# Antibody substitutions along the helical face of CsbD

A leucine with a glutamate one helical turn away placed hydrophobic surface right beside a charge on the target, general stress protein CsbD from Methylobacterium. The binder was an antibody Fv. All structures and binding outcomes here were computational estimates, and none was measured.

Target: MSSTTDKIKGLANEAVGNVKQGIGNVTDNDKLKAEGKAQELKGETQKTVGDAKDGVKNAADTVKSKL

Starting design: VH: EVTLKESGPALVKPTQTLTLTCTFSGFLFNNKHLAIGWIRQPPGKALEWLANIYSIGLIAYNPSLKNRLTISKDTSKNQVVLTMTNMDPVDTATYYCARLEAVAYDVWGQGTMVTVSS VL: DIQMTQSPSSLSASVGDRVTITCLASEDINDLLAWYQQKPGKAPKLLIYAASVLQSGVPSRFSGSGSGTDYTLTISSLQPEDFATYYCQQDYDAIVTFGGGTKVEIK

Folding the sequences together gives this model.
Amino acid sequence: MSSTTDKIKGLANEAVGNVKQGIGNVTDNDKLKAEGKAQELKGETQKTVGDAKDGVKNAADTVKSKL
Amino acid sequence: EVTLKESGPALVKPTQTLTLTCTFSGFLFNNKHLAIGWIRQPPGKALEWLANIYSIGLIAYNPSLKNRLTISKDTSKNQVVLTMTNMDPVDTATYYCARLEAVAYDVWGQGTMVTVSS
Amino acid sequence: DIQMTQSPSSLSASVGDRVTITCLASEDINDLLAWYQQKPGKAPKLLIYAASVLQSGVPSRFSGSGSGTDYTLTISSLQPEDFATYYCQQDYDAIVTFGGGTKVEIK
Repeated sequence: MSSTTDKIKGLANEAVGNVKQGIGNVTDNDKLKAEGKAQELKGETQKTVGDAKDGVKNAADTVKSKL
Repeated sequence: EVTLKESGPALVKPTQTLTLTCTFSGFLFNNKHLAIGWIRQPPGKALEWLANIYSIGLIAYNPSLKNRLTISKDTSKNQVVLTMTNMDPVDTATYYCARLEAVAYDVWGQGTMVTVSS
Repeated sequence: DIQMTQSPSSLSASVGDRVTITCLASEDINDLLAWYQQKPGKAPKLLIYAASVLQSGVPSRFSGSGSGTDYTLTISSLQPEDFATYYCQQDYDAIVTFGGGTKVEIK
């Protein structure tokens, strides 16, 4: 899975998680709030994985260029 | 008021390159969850997604068409441009641009019909 | 990429009927699903996003339900203006896929 794909998946999950939390707050639904928070965190993790993959690639490219 | 409008040629010959422009207004294209997408619909057939471009510059293409598609944005002009190479009569369709807000296309252009024939 | 199987492909119903349309995803899409209504010659209109959230301005007779791979659009009491084609859509894996559509016709 590419870093671009991970970042886009992260944005989508973060957005749905935020929507679920908003609805959970308005409807006093603690289960929906918790579900939304978990999905938001999944999205943030996917974005972080994408950023980390870019960092590893940049480091590898730097080493290769010095060989 | 949020609006999107497609522009481009109504008629394209086989093998030519199609260039479509989506001009939008009524919102700032600056939220990381926003994208502009292109969706087409052949007459009497289902919707087919082509591409998304996010405000932060991320791009996704339909994998079956990715070698033919290029999407770009010019935020100073409130425009997104789609280019599709090597057009064929099977590509005859109405082409829509639409705003992806988070996870769904909440505002659509009216669509532009593109006919591909000799 | 994720396949969306929408059923039925068409149905006939009377005003006042309860109508149910289903979408089956080939893998878990975690509520990243939307429903659209399209009338002939018009652009699609968003009805439901995040599987179950009603878009602003959409009548309350429309509802979305389901999770994982199985999702449902329900019209609780069909109105004359509801005769249209309906599409589901997922965007879980950065690749957007629409269902094949369901044409709802007057009986």

Numbering ran sequentially along each chain, without an antibody scheme. Residues marked heavy or light belonged to the binder, and all others to the target. Each variant was made from, and compared with, the best design so far, called the reference.

## 1. Heavy 32 and 59, light 32

The variant put leucine in place of heavy Lys32, valine in place of heavy Ile59 and histidine in place of light Leu32. The lysine had touched target Leu11 and Glu14, the isoleucine had grazed Thr4 and Ile8, and light Leu32 had covered Ala12 and Val16. Predicted affinity was lower. No reliable complex emerged, leaving the cause unresolved.

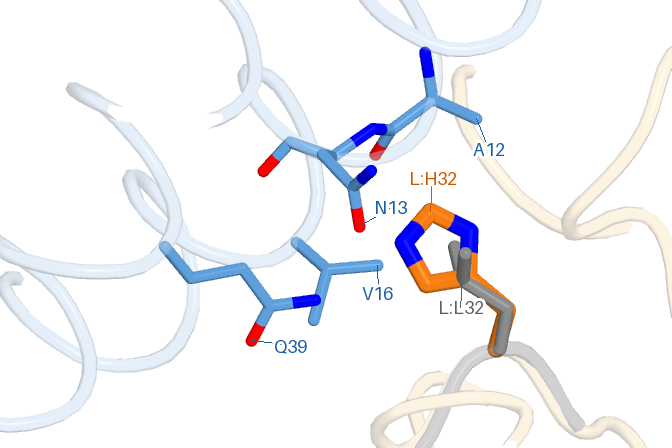
Histidine (orange) in place of light Leu32 (gray), overlaid on the reference pose near target Ala12 and Val16 (blue). In every panel, a dashed line is a polar contact in that particular model; the text counts only contacts that most of the models share.

## 2. Heavy 32

Phenylalanine in place of heavy Lys32 changed a residue that lay against target Leu11 and formed a salt bridge with Glu14. The variant ranked lower, with no dependable pose. Lysine probably suited both neighbors, offering its carbon chain to one and its charge to the other.

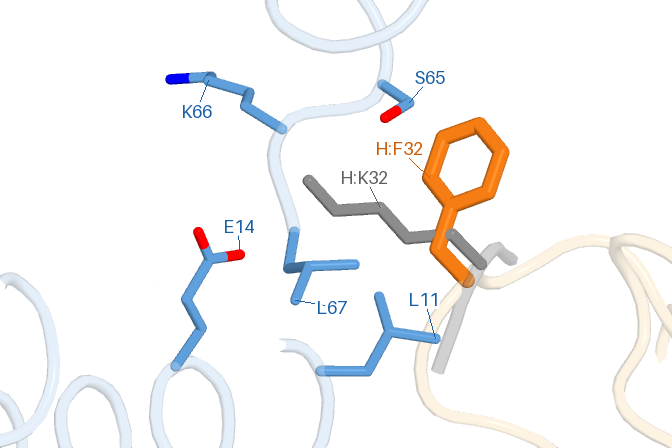
Phenylalanine in place of heavy Lys32, near target Leu11 and Glu14.

## 3. Heavy 103

Lysine went in place of heavy Val103, which had rested on target Ala12 and Val16. The result was inferior by the score, and its placement was uncertain. This nonpolar patch probably accommodated a long, charged side chain poorly.

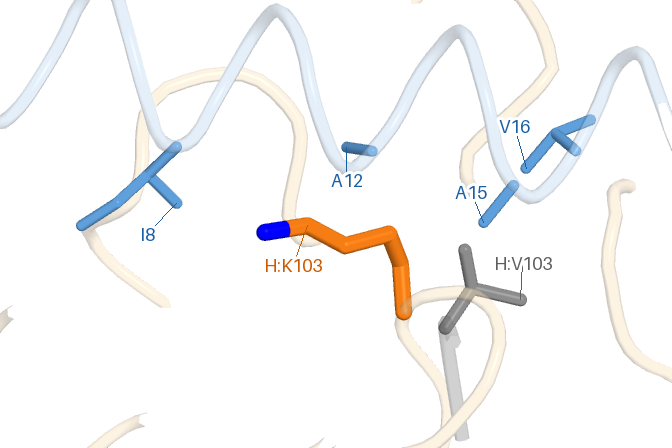
Lysine in place of heavy Val103, near target Ala12 and Val16.

## 4. Light 92

Alanine in place of light Tyr92 removed a side chain that leaned on target Lys9 and hydrogen-bonded to Lys42. Predicted affinity was higher, and this became the reference. Alanine only brushed Lys9, so the contacts did not explain the gain. Perhaps fitting the ring had cost more than its interactions repaid.

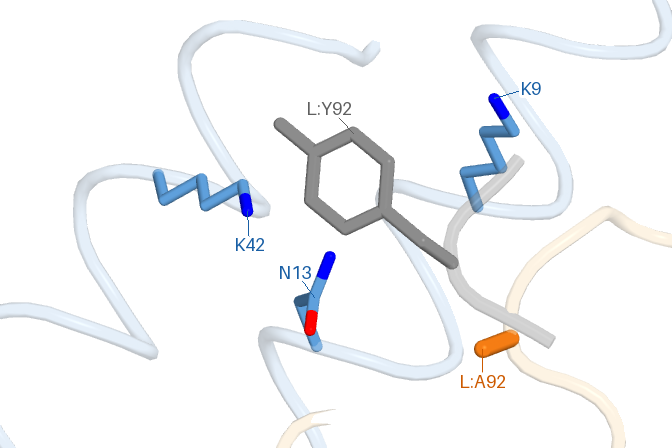
Alanine in place of light Tyr92, near target Lys9 and Lys42.

## 5. Heavy 30, 33 and 101

This variant had threonine in place of heavy Asn30, tyrosine in place of heavy His33 and alanine in place of heavy Glu101. The asparagine had lacked a steady partner, and the glutamate had touched target Leu67. The histidine had contacted Leu11, Glu14 and Ala15 and hydrogen-bonded to the Leu11 backbone.

The combination ranked lower. Tyrosine kept the packing but bonded to Glu14 instead, while threonine and alanine made no lasting contact. No single substitution could be blamed.

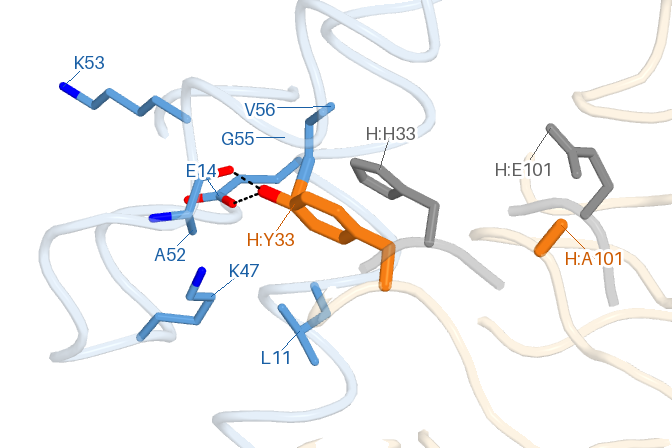
Tyrosine in place of heavy His33 and alanine in place of heavy Glu101, with target Leu11 and Glu14.

## 6. Heavy 31 and 101, light 50

Leucine went in place of heavy Asn31, isoleucine in place of heavy Glu101 and lysine in place of light Ala50. The asparagine had no regular contact, the glutamate had met target Leu67, and the alanine had met Val16. Predicted affinity was far lower, with no trustworthy pose. Lysine beside hydrophobic Val16 was a plausible cause, though never tested alone.

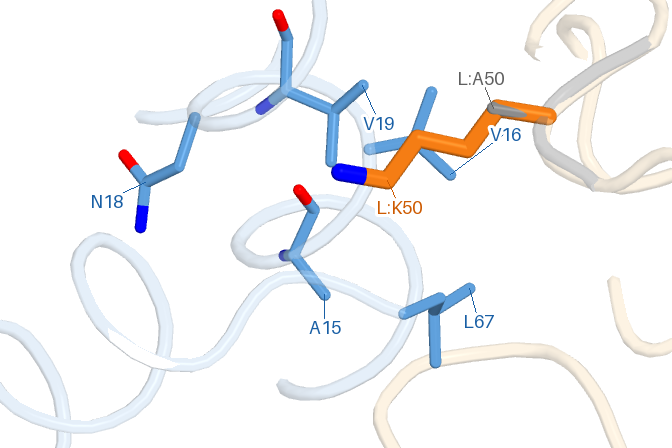
Lysine in place of light Ala50, overlaid on the reference pose near target Val16 and Val19.

## 7. Heavy 33

Phenylalanine stood in place of heavy His33, the neighbor of target Leu11, Glu14 and Ala15. The rank was about unchanged, and the reference stayed. The new ring kept those neighbors without the backbone hydrogen bond, suggesting that the bond was dispensable.

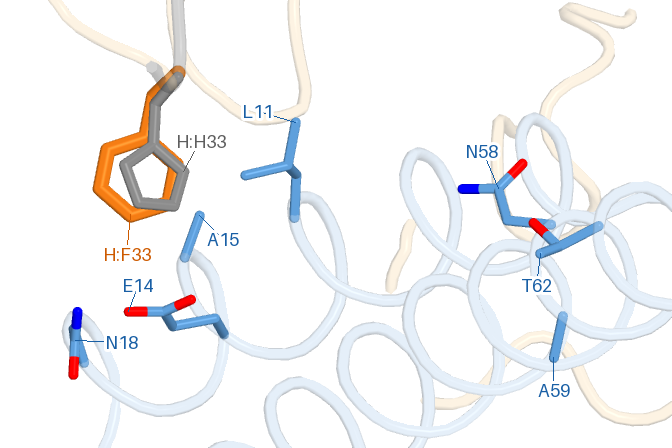
Phenylalanine in place of heavy His33, near target Leu11, Glu14 and Ala15.

## 8. Heavy 103, light 92 and 94

The substitutions were serine in place of heavy Val103, valine in place of light Ala92 and glycine in place of light Ala94. Respectively, the old residues had covered target Ala12 and Val16, grazed Lys9, and rested on Thr5 and Ile8.

The variant was inferior by the score. Its pose moved, with serine just reaching Ala12, valine skimming Lys9 and Ala12, and glycine brushing Ile8. Thinner packing along the helix probably contributed.

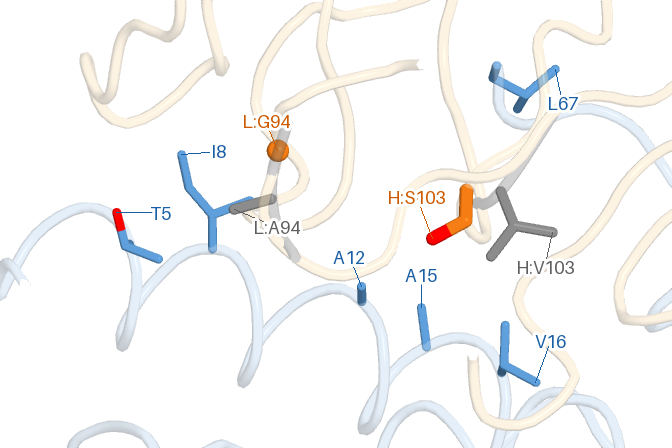
Serine in place of heavy Val103 and glycine in place of light Ala94, with target Thr5, Ile8, Ala12 and Val16.

## 9. Heavy 104

Isoleucine went in place of heavy Ala104, which had no consistent target contact. Predicted affinity was lower. Isoleucine gained no partner, and heavy His33 lost its backbone bond and its packing against Glu14. Whether those indirect changes mattered was unclear.

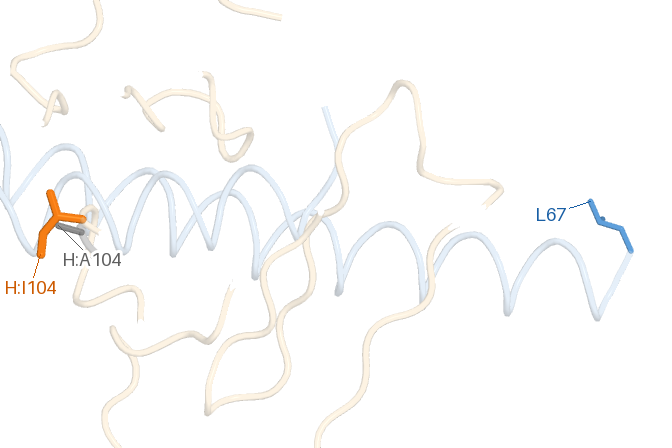
Isoleucine in place of heavy Ala104, with target Leu67.

## 10. Heavy 58, light 49 and 92

This variant carried lysine in place of heavy Leu58, threonine in place of light Tyr49 and phenylalanine in place of light Ala92. The leucine had lain against target Thr4, Lys7 and Ile8, the framework tyrosine against Val19, and the alanine lightly against Lys9.

It ranked far lower and could not be placed reliably. Repulsion from Lys7, lost cover on Val19 and renewed bulk at light 92 were all possible causes.

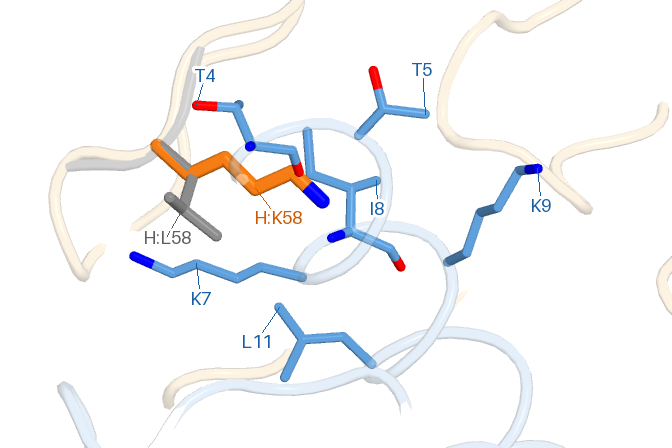
Lysine in place of heavy Leu58, overlaid on the reference pose near target Thr4, Lys7 and Ile8.

## 11. Heavy 33, light 50 and 92

Serine went in place of heavy His33, methionine in place of light Ala50 and tryptophan in place of light Ala92. The histidine had met target Leu11, Glu14 and Ala15, while the alanines had touched Val16 and, faintly, Lys9.

Predicted affinity was lower. Methionine reached Val16, Val19 and Lys20, and tryptophan lay on Lys9, but serine scarcely met Leu11 and Ala15. The binder shifted, losing the backbone hydrogen bond from light Asn30 to Gln39 and the packing and salt bridge between light Asp31 and Lys20. These losses apparently outweighed the added contacts.

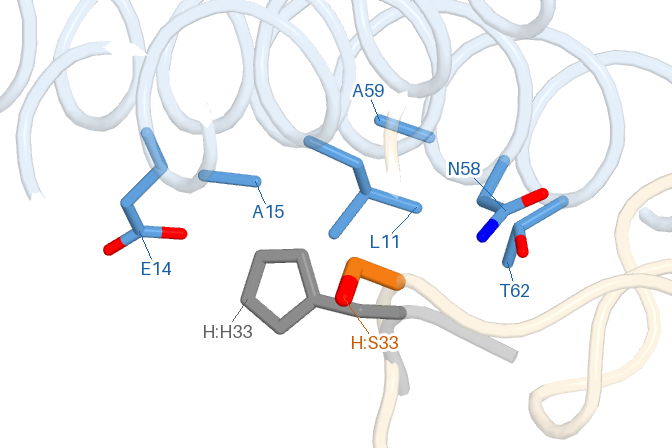
Serine in place of heavy His33, near target Leu11, Glu14 and Ala15.

## 12. Heavy 31

Serine in place of heavy Asn31 altered a position without a stable target partner. The variant ranked about level and was not kept. Serine found no partner either. Heavy His33 lost the same contacts as in variant 9, so those losses alone seemed unlikely to explain that earlier decline.

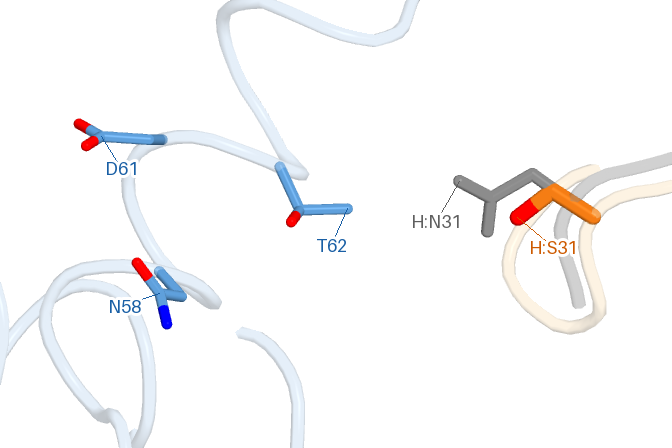
Serine in place of heavy Asn31, with target Asn58, Asp61 and Thr62.

## 13. Heavy 54, 56 and 101

The variant combined tryptophan in place of heavy Tyr54, phenylalanine in place of heavy Ile56 and aspartate in place of heavy Glu101. The tyrosine had spanned target Ile8 and Leu11, the isoleucine had grazed Leu11, and the glutamate had touched Leu67.

It was inferior by the score. Tryptophan held only Ile8, the other two made no steady contact, and heavy His33 lost its backbone bond and Glu14 packing. The larger rings may have fitted poorly around Leu11.

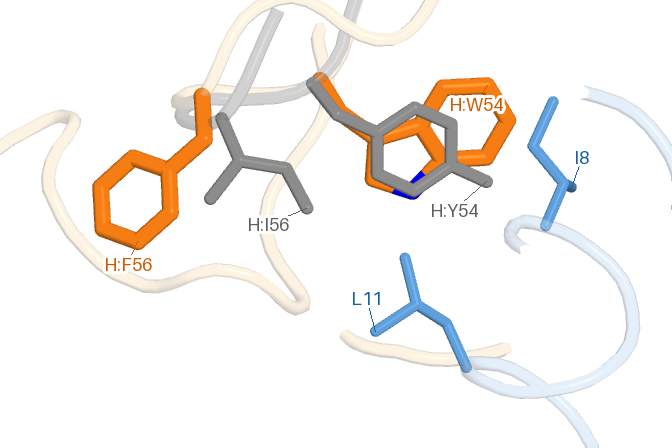
Tryptophan in place of heavy Tyr54 and phenylalanine in place of heavy Ile56, with target Ile8 and Leu11.

## 14. Heavy 34

Glutamate went in place of heavy Leu34, which had no lasting hold on the target. Predicted affinity was similar, and the reference remained. Glutamate also stayed out of contact, which probably explained why its charge was tolerated.

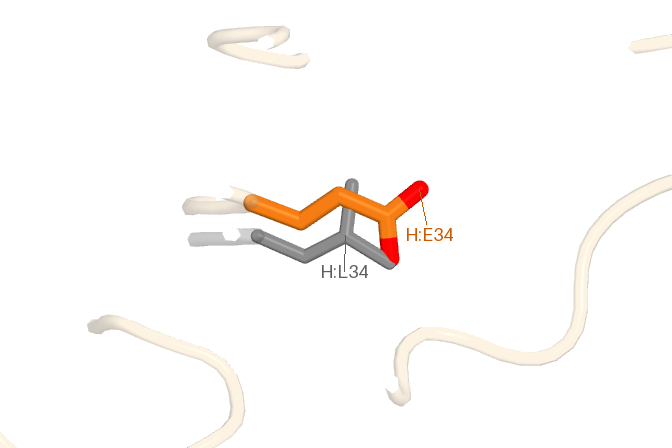
Glutamate in place of heavy Leu34, with no target residue close enough to draw.

## 15. Heavy 31

Proline stood in place of heavy Asn31, a residue without persistent target contact. The variant was comparable by the score and was set aside. Proline added no contact, while heavy His33 lost its backbone bond and its packing on Leu11 and Glu14. This loop seemed to have some freedom in how it sat.

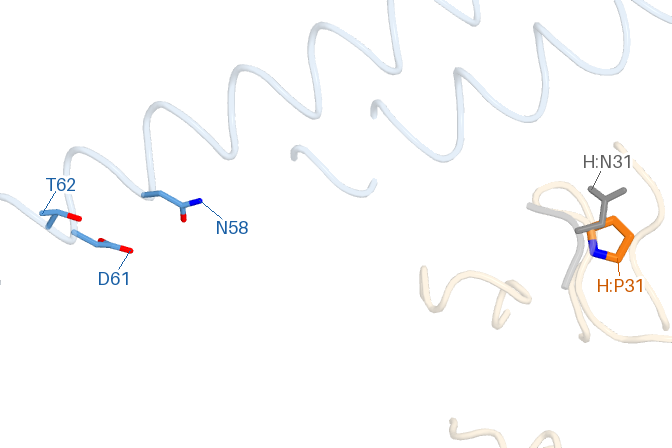
Proline in place of heavy Asn31, with target Asn58, Asp61 and Thr62.

## 16. Heavy 101

Aspartate in place of heavy Glu101 shortened the side chain that had touched target Leu67. The rank hardly moved, and the reference held. Both that contact and the heavy His33 backbone bond vanished, apparently at little cost. This pointed toward heavy 54 or 56 as the trouble in variant 13.

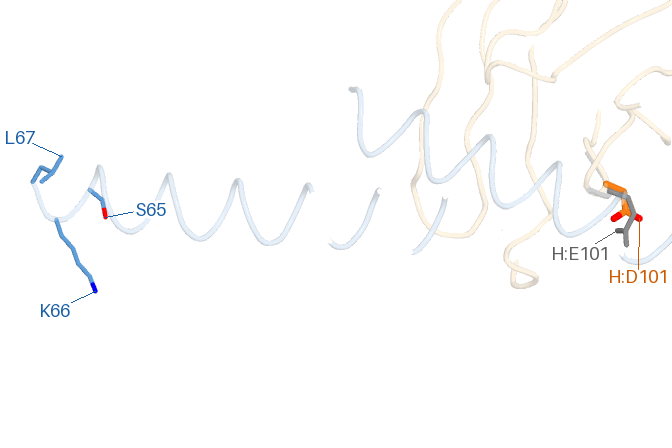
Aspartate in place of heavy Glu101, with target Ser65, Lys66 and Leu67.

## 17. Heavy 103, light 30 and 91

Serine went in place of heavy Val103, tyrosine in place of light Asn30 and leucine in place of light Asp91. The valine had covered target Ala12 and Val16, the asparagine had made a backbone hydrogen bond to Gln39, and the aspartate had grazed Ala12.

The variant ranked higher, and all three substitutions entered the reference. Serine hydrogen-bonded to the Ala12 backbone, tyrosine kept the Gln39 bond and lay against Lys42, and leucine brushed Ala12. Light Leu32 gained contact with Asn13, while heavy His33 lost its backbone bond. Ring packing on lysine or removal of charge near Ala12 may have helped, but neither was isolated. The same serine had appeared in the lower-ranked variant 8, so its contribution stayed uncertain.

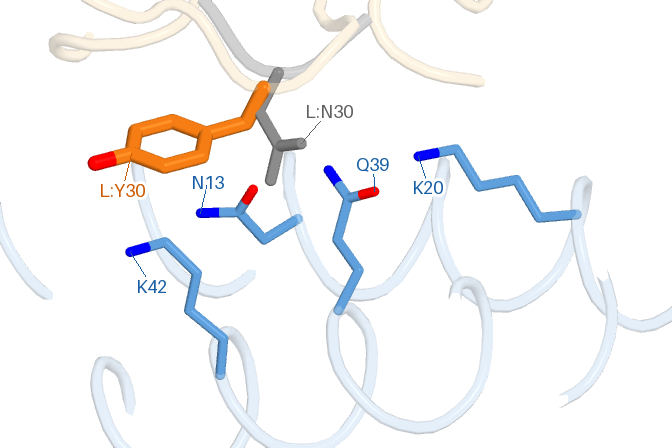
Tyrosine in place of light Asn30, near target Gln39 and Lys42.

## 18. Light 32

Isoleucine went in place of light Leu32, which had rested on target Ala12, Asn13 and Val16. The variant was superior by the score and became the reference. Isoleucine kept the same partners, while light Tyr30 gained a hydrogen bond to Lys42 and light Ala50 traded Val16 for Val19. Branching nearer the backbone may have adjusted how the light chain sat.

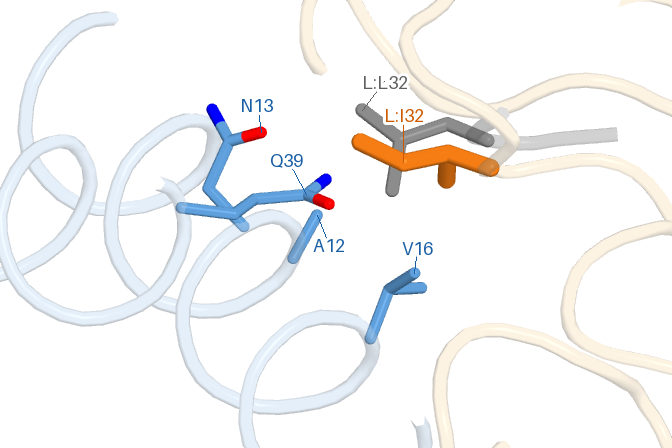
Isoleucine in place of light Leu32, near target Ala12, Asn13 and Val16.

## What the predictions favored

Variant 18 was the overall best, ranking far higher than the start with a confidently predicted interface. It carried heavy Ser103 and light Tyr30, Ile32, Leu91 and Ala92.

Final design: VH: EVTLKESGPALVKPTQTLTLTCTFSGFLFNNKHLAIGWIRQPPGKALEWLANIYSIGLIAYNPSLKNRLTISKDTSKNQVVLTMTNMDPVDTATYYCARLEASAYDVWGQGTMVTVSS VL: DIQMTQSPSSLSASVGDRVTITCLASEDIYDILAWYQQKPGKAPKLLIYAASVLQSGVPSRFSGSGSGTDYTLTISSLQPEDFATYYCQQLADAIVTFGGGTKVEIK

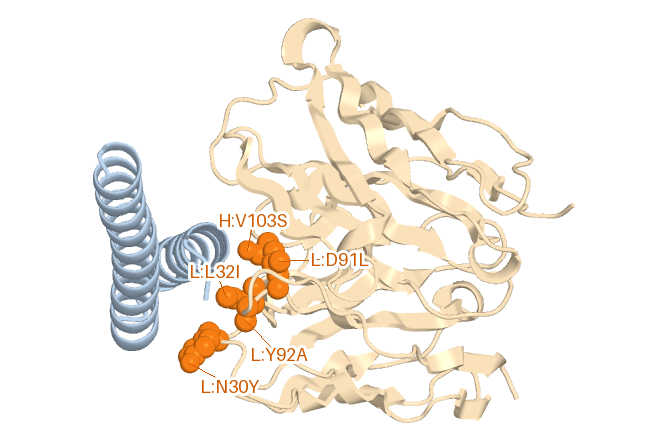
The whole final complex, with the target pale blue, the binder pale orange and side chains that differed from the start as orange spheres.

The predictions favored close packing along the target's hydrophobic stripe. Heavy Tyr54, heavy Leu58 and light Ala94 gathered around Ile8, and a histidine or phenylalanine ring at heavy 33 covered Leu11 and Ala15. Isoleucine was preferred at light 32, over Ala12 and Val16. Farther along, light Tyr49 and light Ala50 met Val19, and light Val53 met Ile23.

At the polar edges, the favored design paired positive heavy Lys32 with Glu14, negative light Asp31 with Lys20, and light Tyr30 with Gln39 and Lys42. Small alanine suited light 92, while heavy 31 and 34 tolerated the single substitutions tried.

The predictions argued against phenylalanine at heavy 32, lysine at heavy 103, isoleucine at heavy 104 and tyrosine at light 92. Less certainly, because these came in combinations, they disfavored lysine at light 50 or heavy 58 and larger aromatic side chains at heavy 54 and 56.